# Editing a minibinder against a putative Bacteroidota endonuclease

A tyrosine sits on a strand in the binding site of this putative endonuclease from Bacteroidota, among other aromatic residues and charged helices. The starting design, a 93-residue minibinder, paired its first strand with that target strand, backbone to backbone.

Target sequence: MKTLGTHNYYVYILTNKNKTVLYTGITNDLKGRLFWHINPESHTNHFTYKYKCFFLIYYEFFQDVDQAIAREKQIKGYSRMKKENLINNINPNWDFWNDKIE

Starting binder: QPLSYLELLRAQVGDEFYGAGRLETPEDLDNPNEKRRYSLDMKYEGKIYDAEIEIINGKYTYKVLDEKGKEDEEVKKKLKEPIESFIKYEMNN

In silico complex, binder last:
Amino acid sequence: MKTLGTHNYYVYILTNKNKTVLYTGITNDLKGRLFWHINPESHTNHFTYKYKCFFLIYYEFFQDVDQAIAREKQIKGYSRMKKENLINNINPNWDFWNDKIE
Amino acid sequence: QPLSYLELLRAQVGDEFYGAGRLETPEDLDNPNEKRRYSLDMKYEGKIYDAEIEIINGKYTYKVLDEKGKEDEEVKKKLKEPIESFIKYEMNN
């Protein structure tokens, strides 16, 4: 029997070192997903590895999957400038938060 | 009202959805409707597979990569329905 119910969901944004590329994602396991993005031996052909898009600069937490999906769809529809304004409101220096979610 | 794509993916693929995301480079932003690139990761039979998806001018292509980044045509066939459901969801938005 599979476990059903509310999961912990994250809508998140990654960038590269030079802060020129964005990756907007959704996951039910943010720690595992970040580890997956930065493991070079397992994803040399993946988009995030090709563009070195490993650094977490934004996330929102949801207990409800439908809310997380609606928010991710909303953010994916933002212009680049609107995404940057969203990030700047809470992370104006675009600090890399990968160690924050340990 | 459409099913969430997480619920759709779980129903078609089995145990767990792992993650999805859209990549945006400066070149993509110059022509935002010409090219969209997505990564969709799914567990299948206890292993994680990644669909690398491109939607260009209303048409899509994708490849399915195993954990070592190697294309797996057999798993691609098995995961066709949930991947294409995700793509159609993204194309309608």

All structures and binding outcomes here were predicted by a model, and none was measured. Each trial edited the template, meaning the best binder so far.

## Trial 1: alanine 20 to valine, arginine 37 to phenylalanine

Binder Ala20 paired with the backbone of target Ile26, while Arg37, on strand 2, touched target Phe47 and hydrogen-bonded to Tyr51. With both edits in place, predicted binding was worse. Valine kept the pairing, but phenylalanine touched only Phe47. Losing Tyr51 may have mattered, although neither edit was isolated.

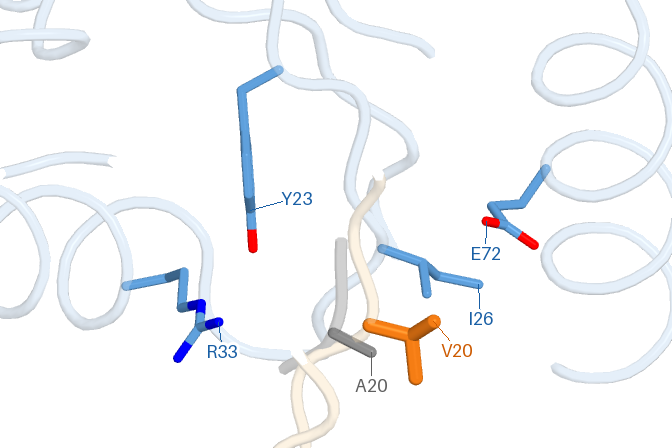
Alanine 20 to valine, with the old side chain gray, the new one orange, and target Tyr23, Ile26, Arg33 and Glu72 blue. Each close-up shows one of several predicted models, with close polar atoms joined by dashes; a bond that most other predictions lack is treated as absent in the text.

## Trial 2: glycine 19 to tryptophan, isoleucine 48 to tyrosine

Binder Gly19, on strand 1, grazed target Ile26, Thr27 and Arg33; Ile48, on strand 3, grazed target Trp36. Versus the template, the variant was predicted to be the weaker binder. The rings met Arg33 and Trp36, but strand 1 lost hydrogen bonds to target Thr27 and Tyr23, suggesting that added bulk displaced it.

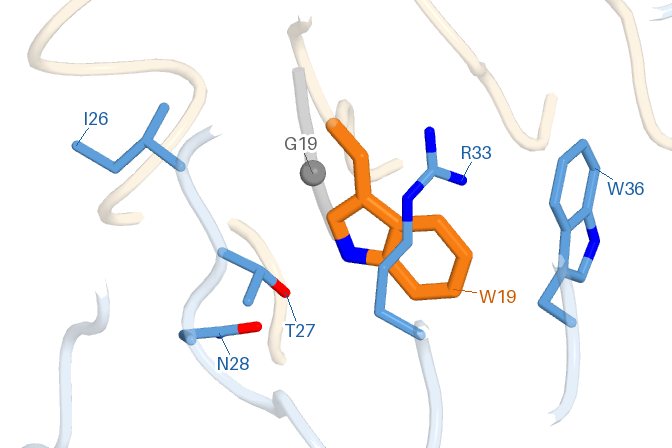
Glycine 19 to tryptophan, with target Ile26, Thr27, Arg33 and Trp36.

## Trial 3: arginine 22 to glutamate

Binder Arg22, on strand 1, paired with the backbone of target Thr24. With glutamate there, recognition was expected to deteriorate. The pairing survived and glutamate reached target Lys76, but binder Asn93 left target Lys73 and binder Arg37 stopped packing against target Tyr51, perhaps outweighing that gain.

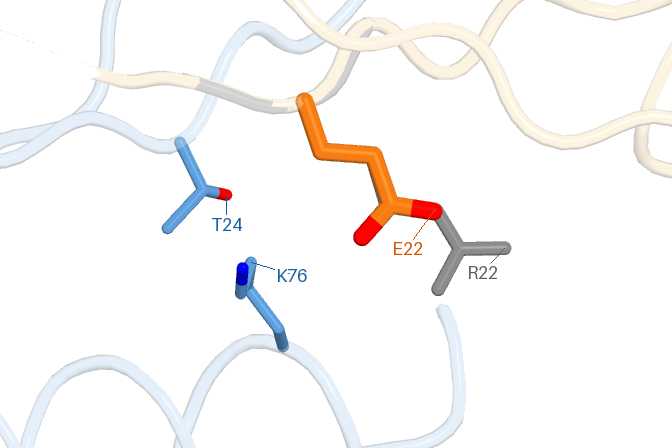
Arginine 22 to glutamate, with target Thr24 and Lys76.

## Trial 4: tyrosine 5 to phenylalanine, leucine 23 to isoleucine

Binder Tyr5, on helix 1, touched target Ile26 and hydrogen-bonded to Glu72. Binder Leu23, on strand 1, nestled among target Val21, Tyr23, Phe47 and Tyr51. Against the template, modelled binding was about equivalent. Phenylalanine made no lasting contact and isoleucine exchanged Tyr51 for target Cys53, suggesting tolerance at both positions.

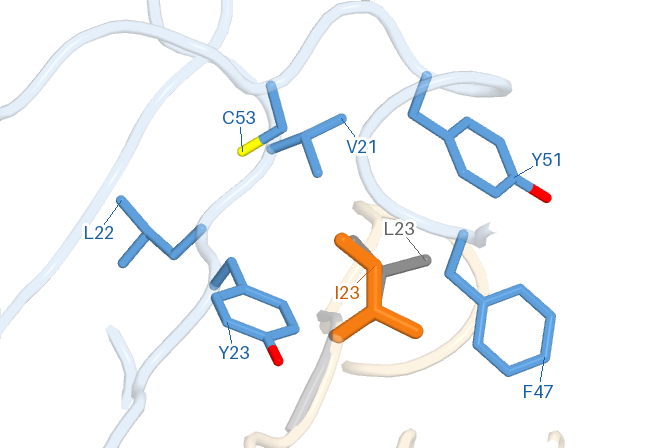
Leucine 23 to isoleucine, with target Val21, Tyr23, Phe47, Tyr51 and Cys53.

## Trial 5: tyrosine 5 to phenylalanine, arginine 22 to lysine

Binder Tyr5 still contacted target Ile26 and Glu72, and Arg22 paired with target Thr24. Predicted binding persisted essentially unchanged. Phenylalanine kept Ile26, while lysine kept the pairing and reached target Lys76. The tyrosine hydroxyl again seemed dispensable.

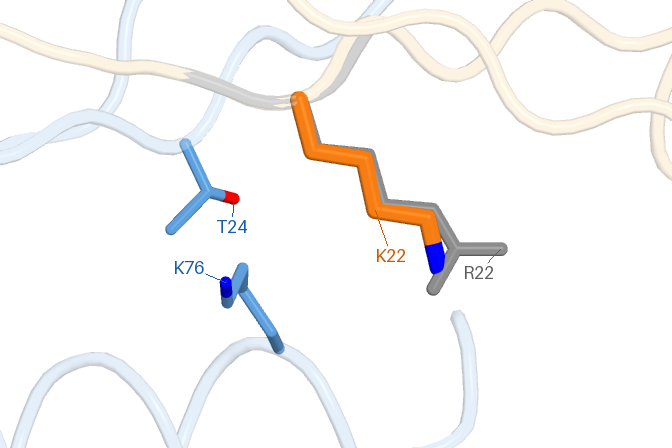
Arginine 22 to lysine, with target Thr24 and Lys76.

## Trial 6: glutamate 24 to leucine, aspartate 41 to glutamate

Binder Glu24, on strand 1, paired with target Leu22 and formed a salt bridge with Lys83. Binder Asp41, on strand 2, bridged to target Arg33 and touched Trp36. Modelling these edits suggested poorer binding. Leucine touched target Arg80 but forfeited the Lys83 bridge, and the new glutamate kept Arg33 but lost Trp36. Either loss could have contributed.

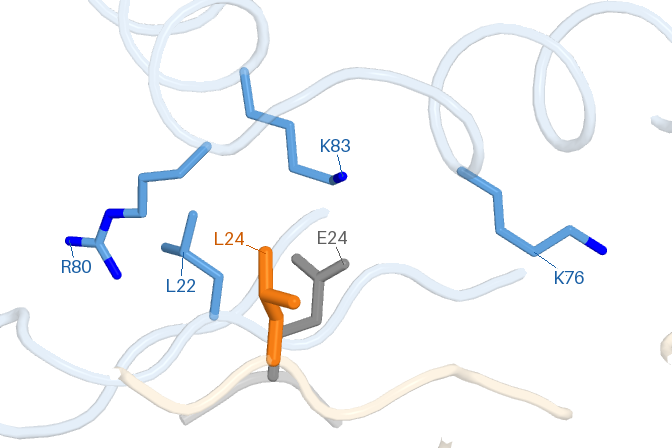
Glutamate 24 to leucine, with target Leu22, Arg80 and Lys83.

## Trial 7: glycine 19 to aspartate, leucine 23 to glutamine

Binder Gly19 scarcely reached the target, whereas Leu23 occupied the hydrophobic patch around target Phe47. With both edits in place, predicted binding was far worse. Aspartate bonded to target Tyr12, Tyr23 and Arg33, but glutamine lost target Val21 and Tyr51, and binder Arg37 lost its Tyr51 hydrogen bond. A polar amide probably suited that patch poorly.

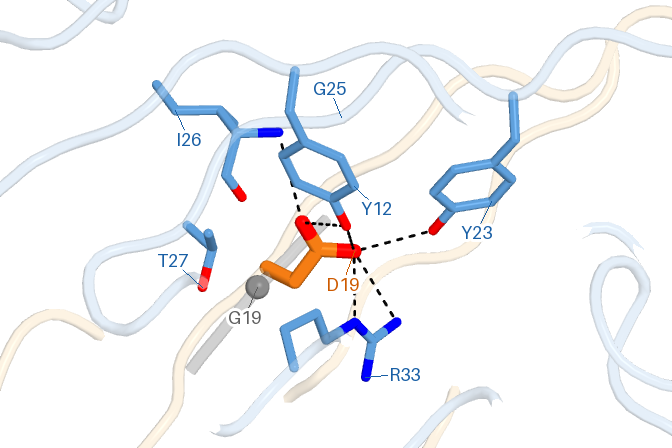
Glycine 19 to aspartate, with target Tyr12, Tyr23 and Arg33.

## Trial 8: aspartate 41 to serine

Binder Asp41 lay against target Trp36 and formed a salt bridge with Arg33. The serine variant was predicted to be the stronger binder and became the template. Serine hydrogen-bonded to Arg33, and binder Phe17 gained contact with target Ile26. A smaller, neutral side chain may have let the neighbouring residues settle.

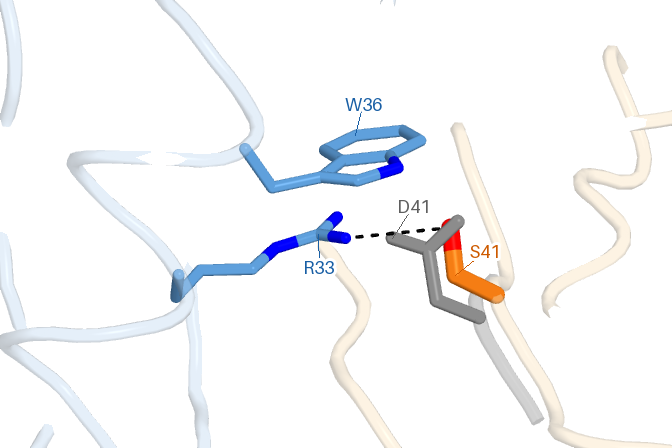
Aspartate 41 to serine, with target Arg33 and Trp36.

## Trial 9: tyrosine 18 to phenylalanine, arginine 22 to glutamate

On strand 1, binder Tyr18 hydrogen-bonded to target Thr27 and Gly32 and leaned on Arg33 and Trp36; binder Arg22 paired with target Thr24. With these edits, recognition was expected to improve, and both were carried forward. Phenylalanine packed against Gly32 in place of the hydrogen bond, and glutamate kept the pairing. Glutamate alone had fared worse, which hinted that phenylalanine helped, though the template had since changed.

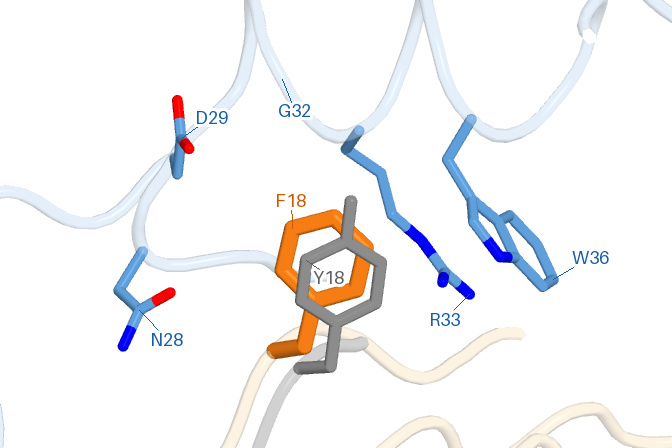
Tyrosine 18 to phenylalanine, with target Gly32, Arg33 and Trp36.

## Trial 10: arginine 10 to lysine

Binder Arg10, on helix 1, rested against target Val65. Lysine versus the template was computed to be roughly equivalent. It added contact with target Ile69 and a salt bridge to Asp66. Such bridges often barely repay the cost of shedding water, which may have applied here.

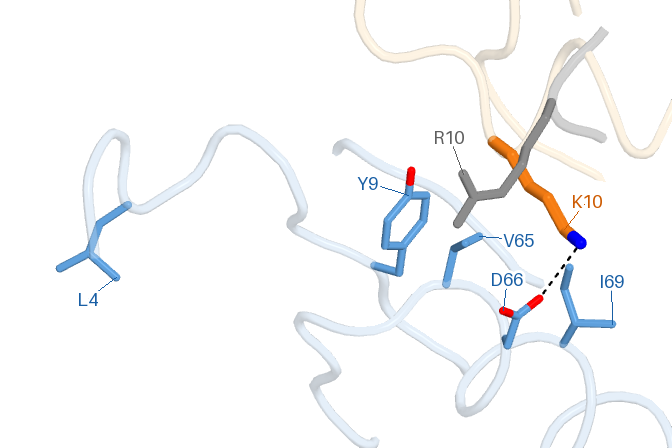
Arginine 10 to lysine, with target Val65, Asp66 and Ile69.

## Trial 11: glycine 21 to phenylalanine

Midway along strand 1, the backbone of binder Gly21 hydrogen-bonded to target Tyr23. Relative to the template, predicted binding deteriorated sharply. The variant could not be placed reliably on the target, so its contacts were unknown. There was probably no room for a ring.

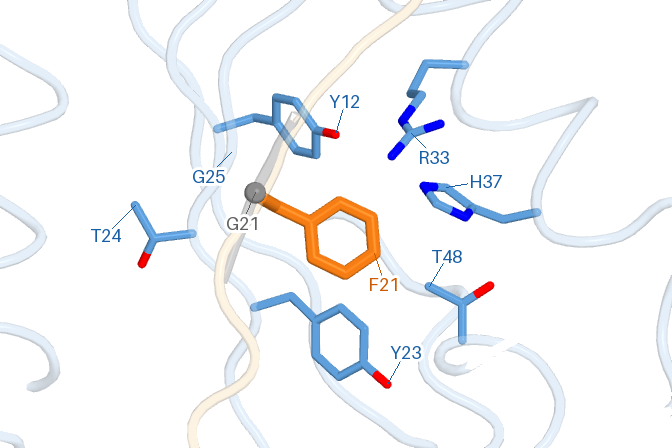
Glycine 21 to phenylalanine, with target Tyr12, Tyr23, Gly25 and Arg33.

## Trial 12: glutamate 22 to glutamine, threonine 25 to asparagine

Binder Glu22 paired with target Thr24, and Thr25, in the following loop, touched target Tyr51. Modelling suggested largely unchanged binding. Glutamine kept the pairing, while asparagine only brushed target Val21 and Tyr51. Neither the glutamate's charge nor the threonine's packing appeared essential.

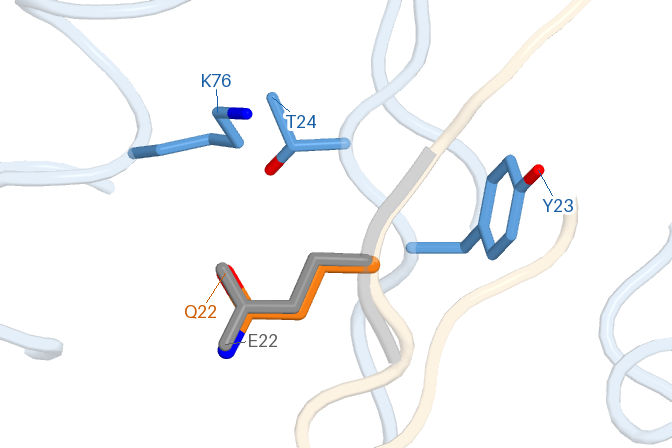
Glutamate 22 to glutamine, with target Tyr23, Thr24 and Lys76.

## Trial 13: leucine 23 to tyrosine

Binder Leu23 contacted target Val21, Tyr23, Phe47 and Tyr51. With tyrosine in place, the design was predicted to bind about as well. The ring traded Val21 for target Cys53, so this patch apparently accepted aromatic as well as aliphatic side chains.

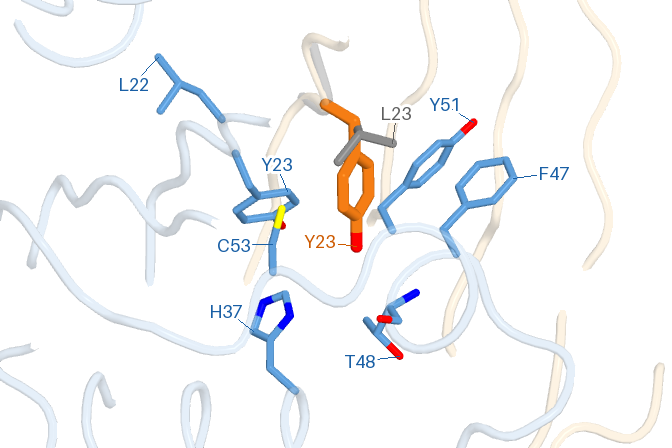
Leucine 23 to tyrosine, with target Tyr23, Phe47, Tyr51 and Cys53.

## Trial 14: arginine 37 to phenylalanine, glutamate 54 to alanine

Binder Arg37 and Glu54, on strands 2 and 3, both touched target Phe47, and the arginine also engaged target Tyr51. The variant was predicted to be the weaker binder. Phenylalanine retained only Phe47, and alanine had no stable contact. As in trial 1, losing Tyr51 was a plausible but unisolated cause.

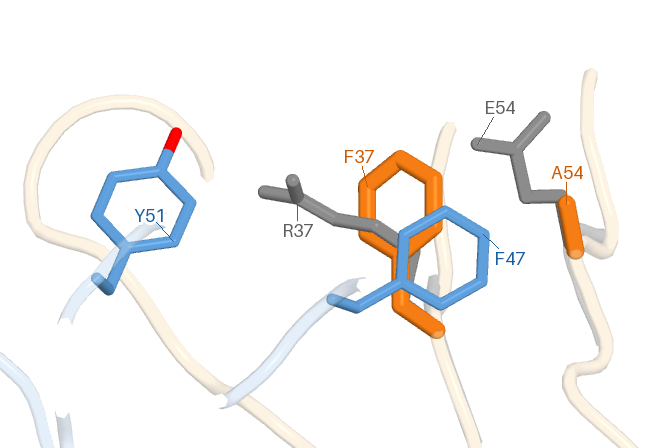
Arginine 37 to phenylalanine and glutamate 54 to alanine, with target Phe47 and Tyr51.

## Trial 15: glycine 19 to aspartate, lysine 63 to valine

Binder Gly19 skimmed target Ile26, Thr27 and Arg33, while Lys63, on binder strand 4, had no consistent contact. With these edits, recognition was expected to improve, and both entered the template. Aspartate hydrogen-bonded to target Tyr12 and Tyr23 and formed a salt bridge with Arg33; valine stayed clear of the target. Two hydroxyls and a positive charge suit a carboxylate, making aspartate the likelier contributor and glutamine the likelier problem in trial 7.

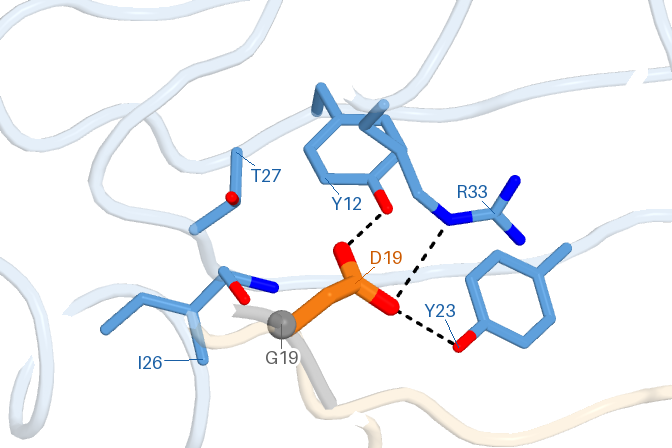
Glycine 19 to aspartate, with target Tyr12, Tyr23, Thr27 and Arg33.

## Trial 16: phenylalanine 18 to leucine, isoleucine 53 to leucine

Binder Phe18 now bonded through its backbone to target Thr27 and Asn28; Ile53, on strand 3, grazed target Phe47. Against the template, modelled binding was far weaker. Leucine 18 still bonded to both partners and leucine 53 still grazed Phe47, though binder Phe17 left target Asp29. These contacts hardly explained so large a drop.

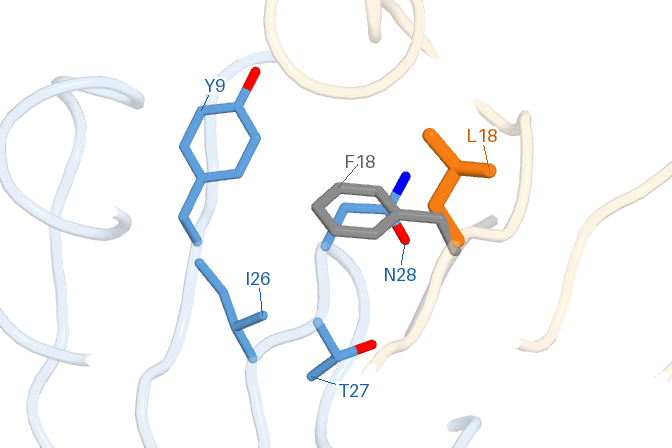
Phenylalanine 18 to leucine, with target Tyr9, Ile26, Thr27 and Asn28.

## Trial 17: valine 13 to glycine

Binder Val13, on helix 1, had no persistent target contact. Relative to the template, predicted binding stayed about level. Glycine's backbone hydrogen-bonded to target His7, while binder Asn93 lost target Lys73, changes that perhaps offset each other.

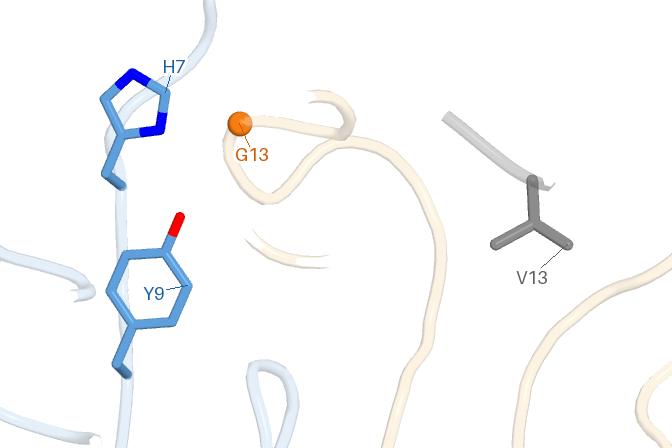
Valine 13 to glycine, with target His7 and Tyr9 and the old binder laid onto the new pose.

## Trial 18: phenylalanine 18 to glycine

Binder Phe18 held target Thr27 and Asn28 through its backbone. Modelling glycine there suggested much poorer binding. Those bonds survived, although binder Glu24 lost its salt bridge to target Arg80. The local contacts offered no explanation, but the ring may have steadied the strand in a way that neither glycine nor leucine could.

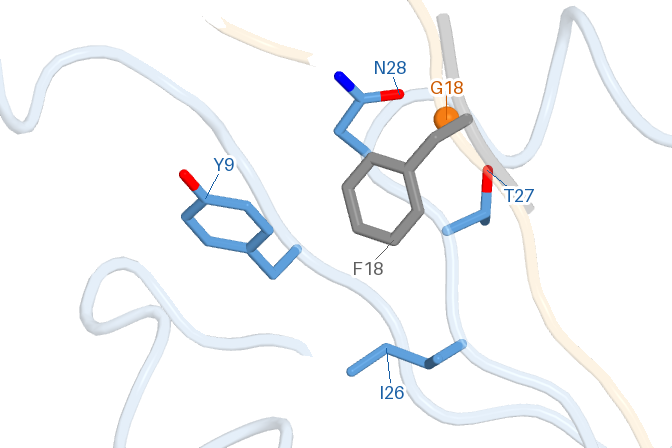
Phenylalanine 18 to glycine, with target Tyr9, Ile26, Thr27 and Asn28.

## The final design

The best design came from trial 15 and was predicted to bind far better than the start, with a confidently modelled interface. It carried tyrosine 18 to phenylalanine, glycine 19 to aspartate, arginine 22 to glutamate, aspartate 41 to serine and lysine 63 to valine.

Final binder: QPLSYLELLRAQVGDEFFDAGELETPEDLDNPNEKRRYSLSMKYEGKIYDAEIEIINGKYTYVVLDEKGKEDEEVKKKLKEPIESFIKYEMNN

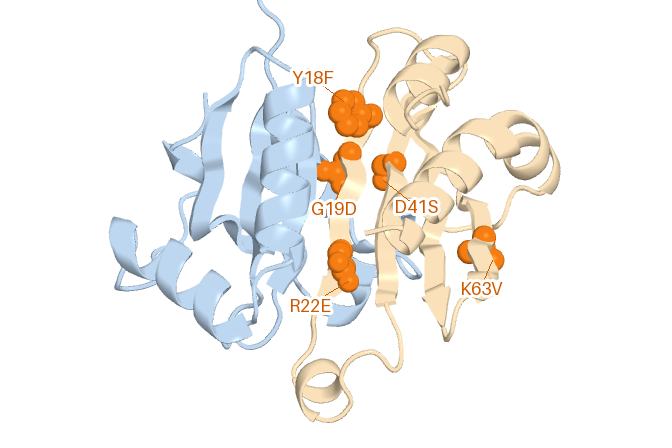
The final complex, with the target pale blue, the binder pale orange and the changed side chains as orange spheres.

## What this target wants

The predictions favored an interface carried by binder residues 18 to 24, paired along target Leu22 to Asn28. Within that strand they favored phenylalanine at 18, aspartate at 19 facing target Tyr12, Tyr23 and Arg33, and glycine at 21. Position 23 took leucine, isoleucine or tyrosine against the patch around target Phe47, while position 22 showed no consistent charge preference.

On strand 2, serine was preferred to aspartate at 41. Paired edits also supported keeping arginine at 37 for target Tyr51 and glutamate at 24 for target Arg80 and Lys83.

The predictions most clearly disfavored putting a ring at 21 or removing the one at 18. Less certainly, because other edits accompanied them, they argued against tryptophan at 19 and glutamine at 23.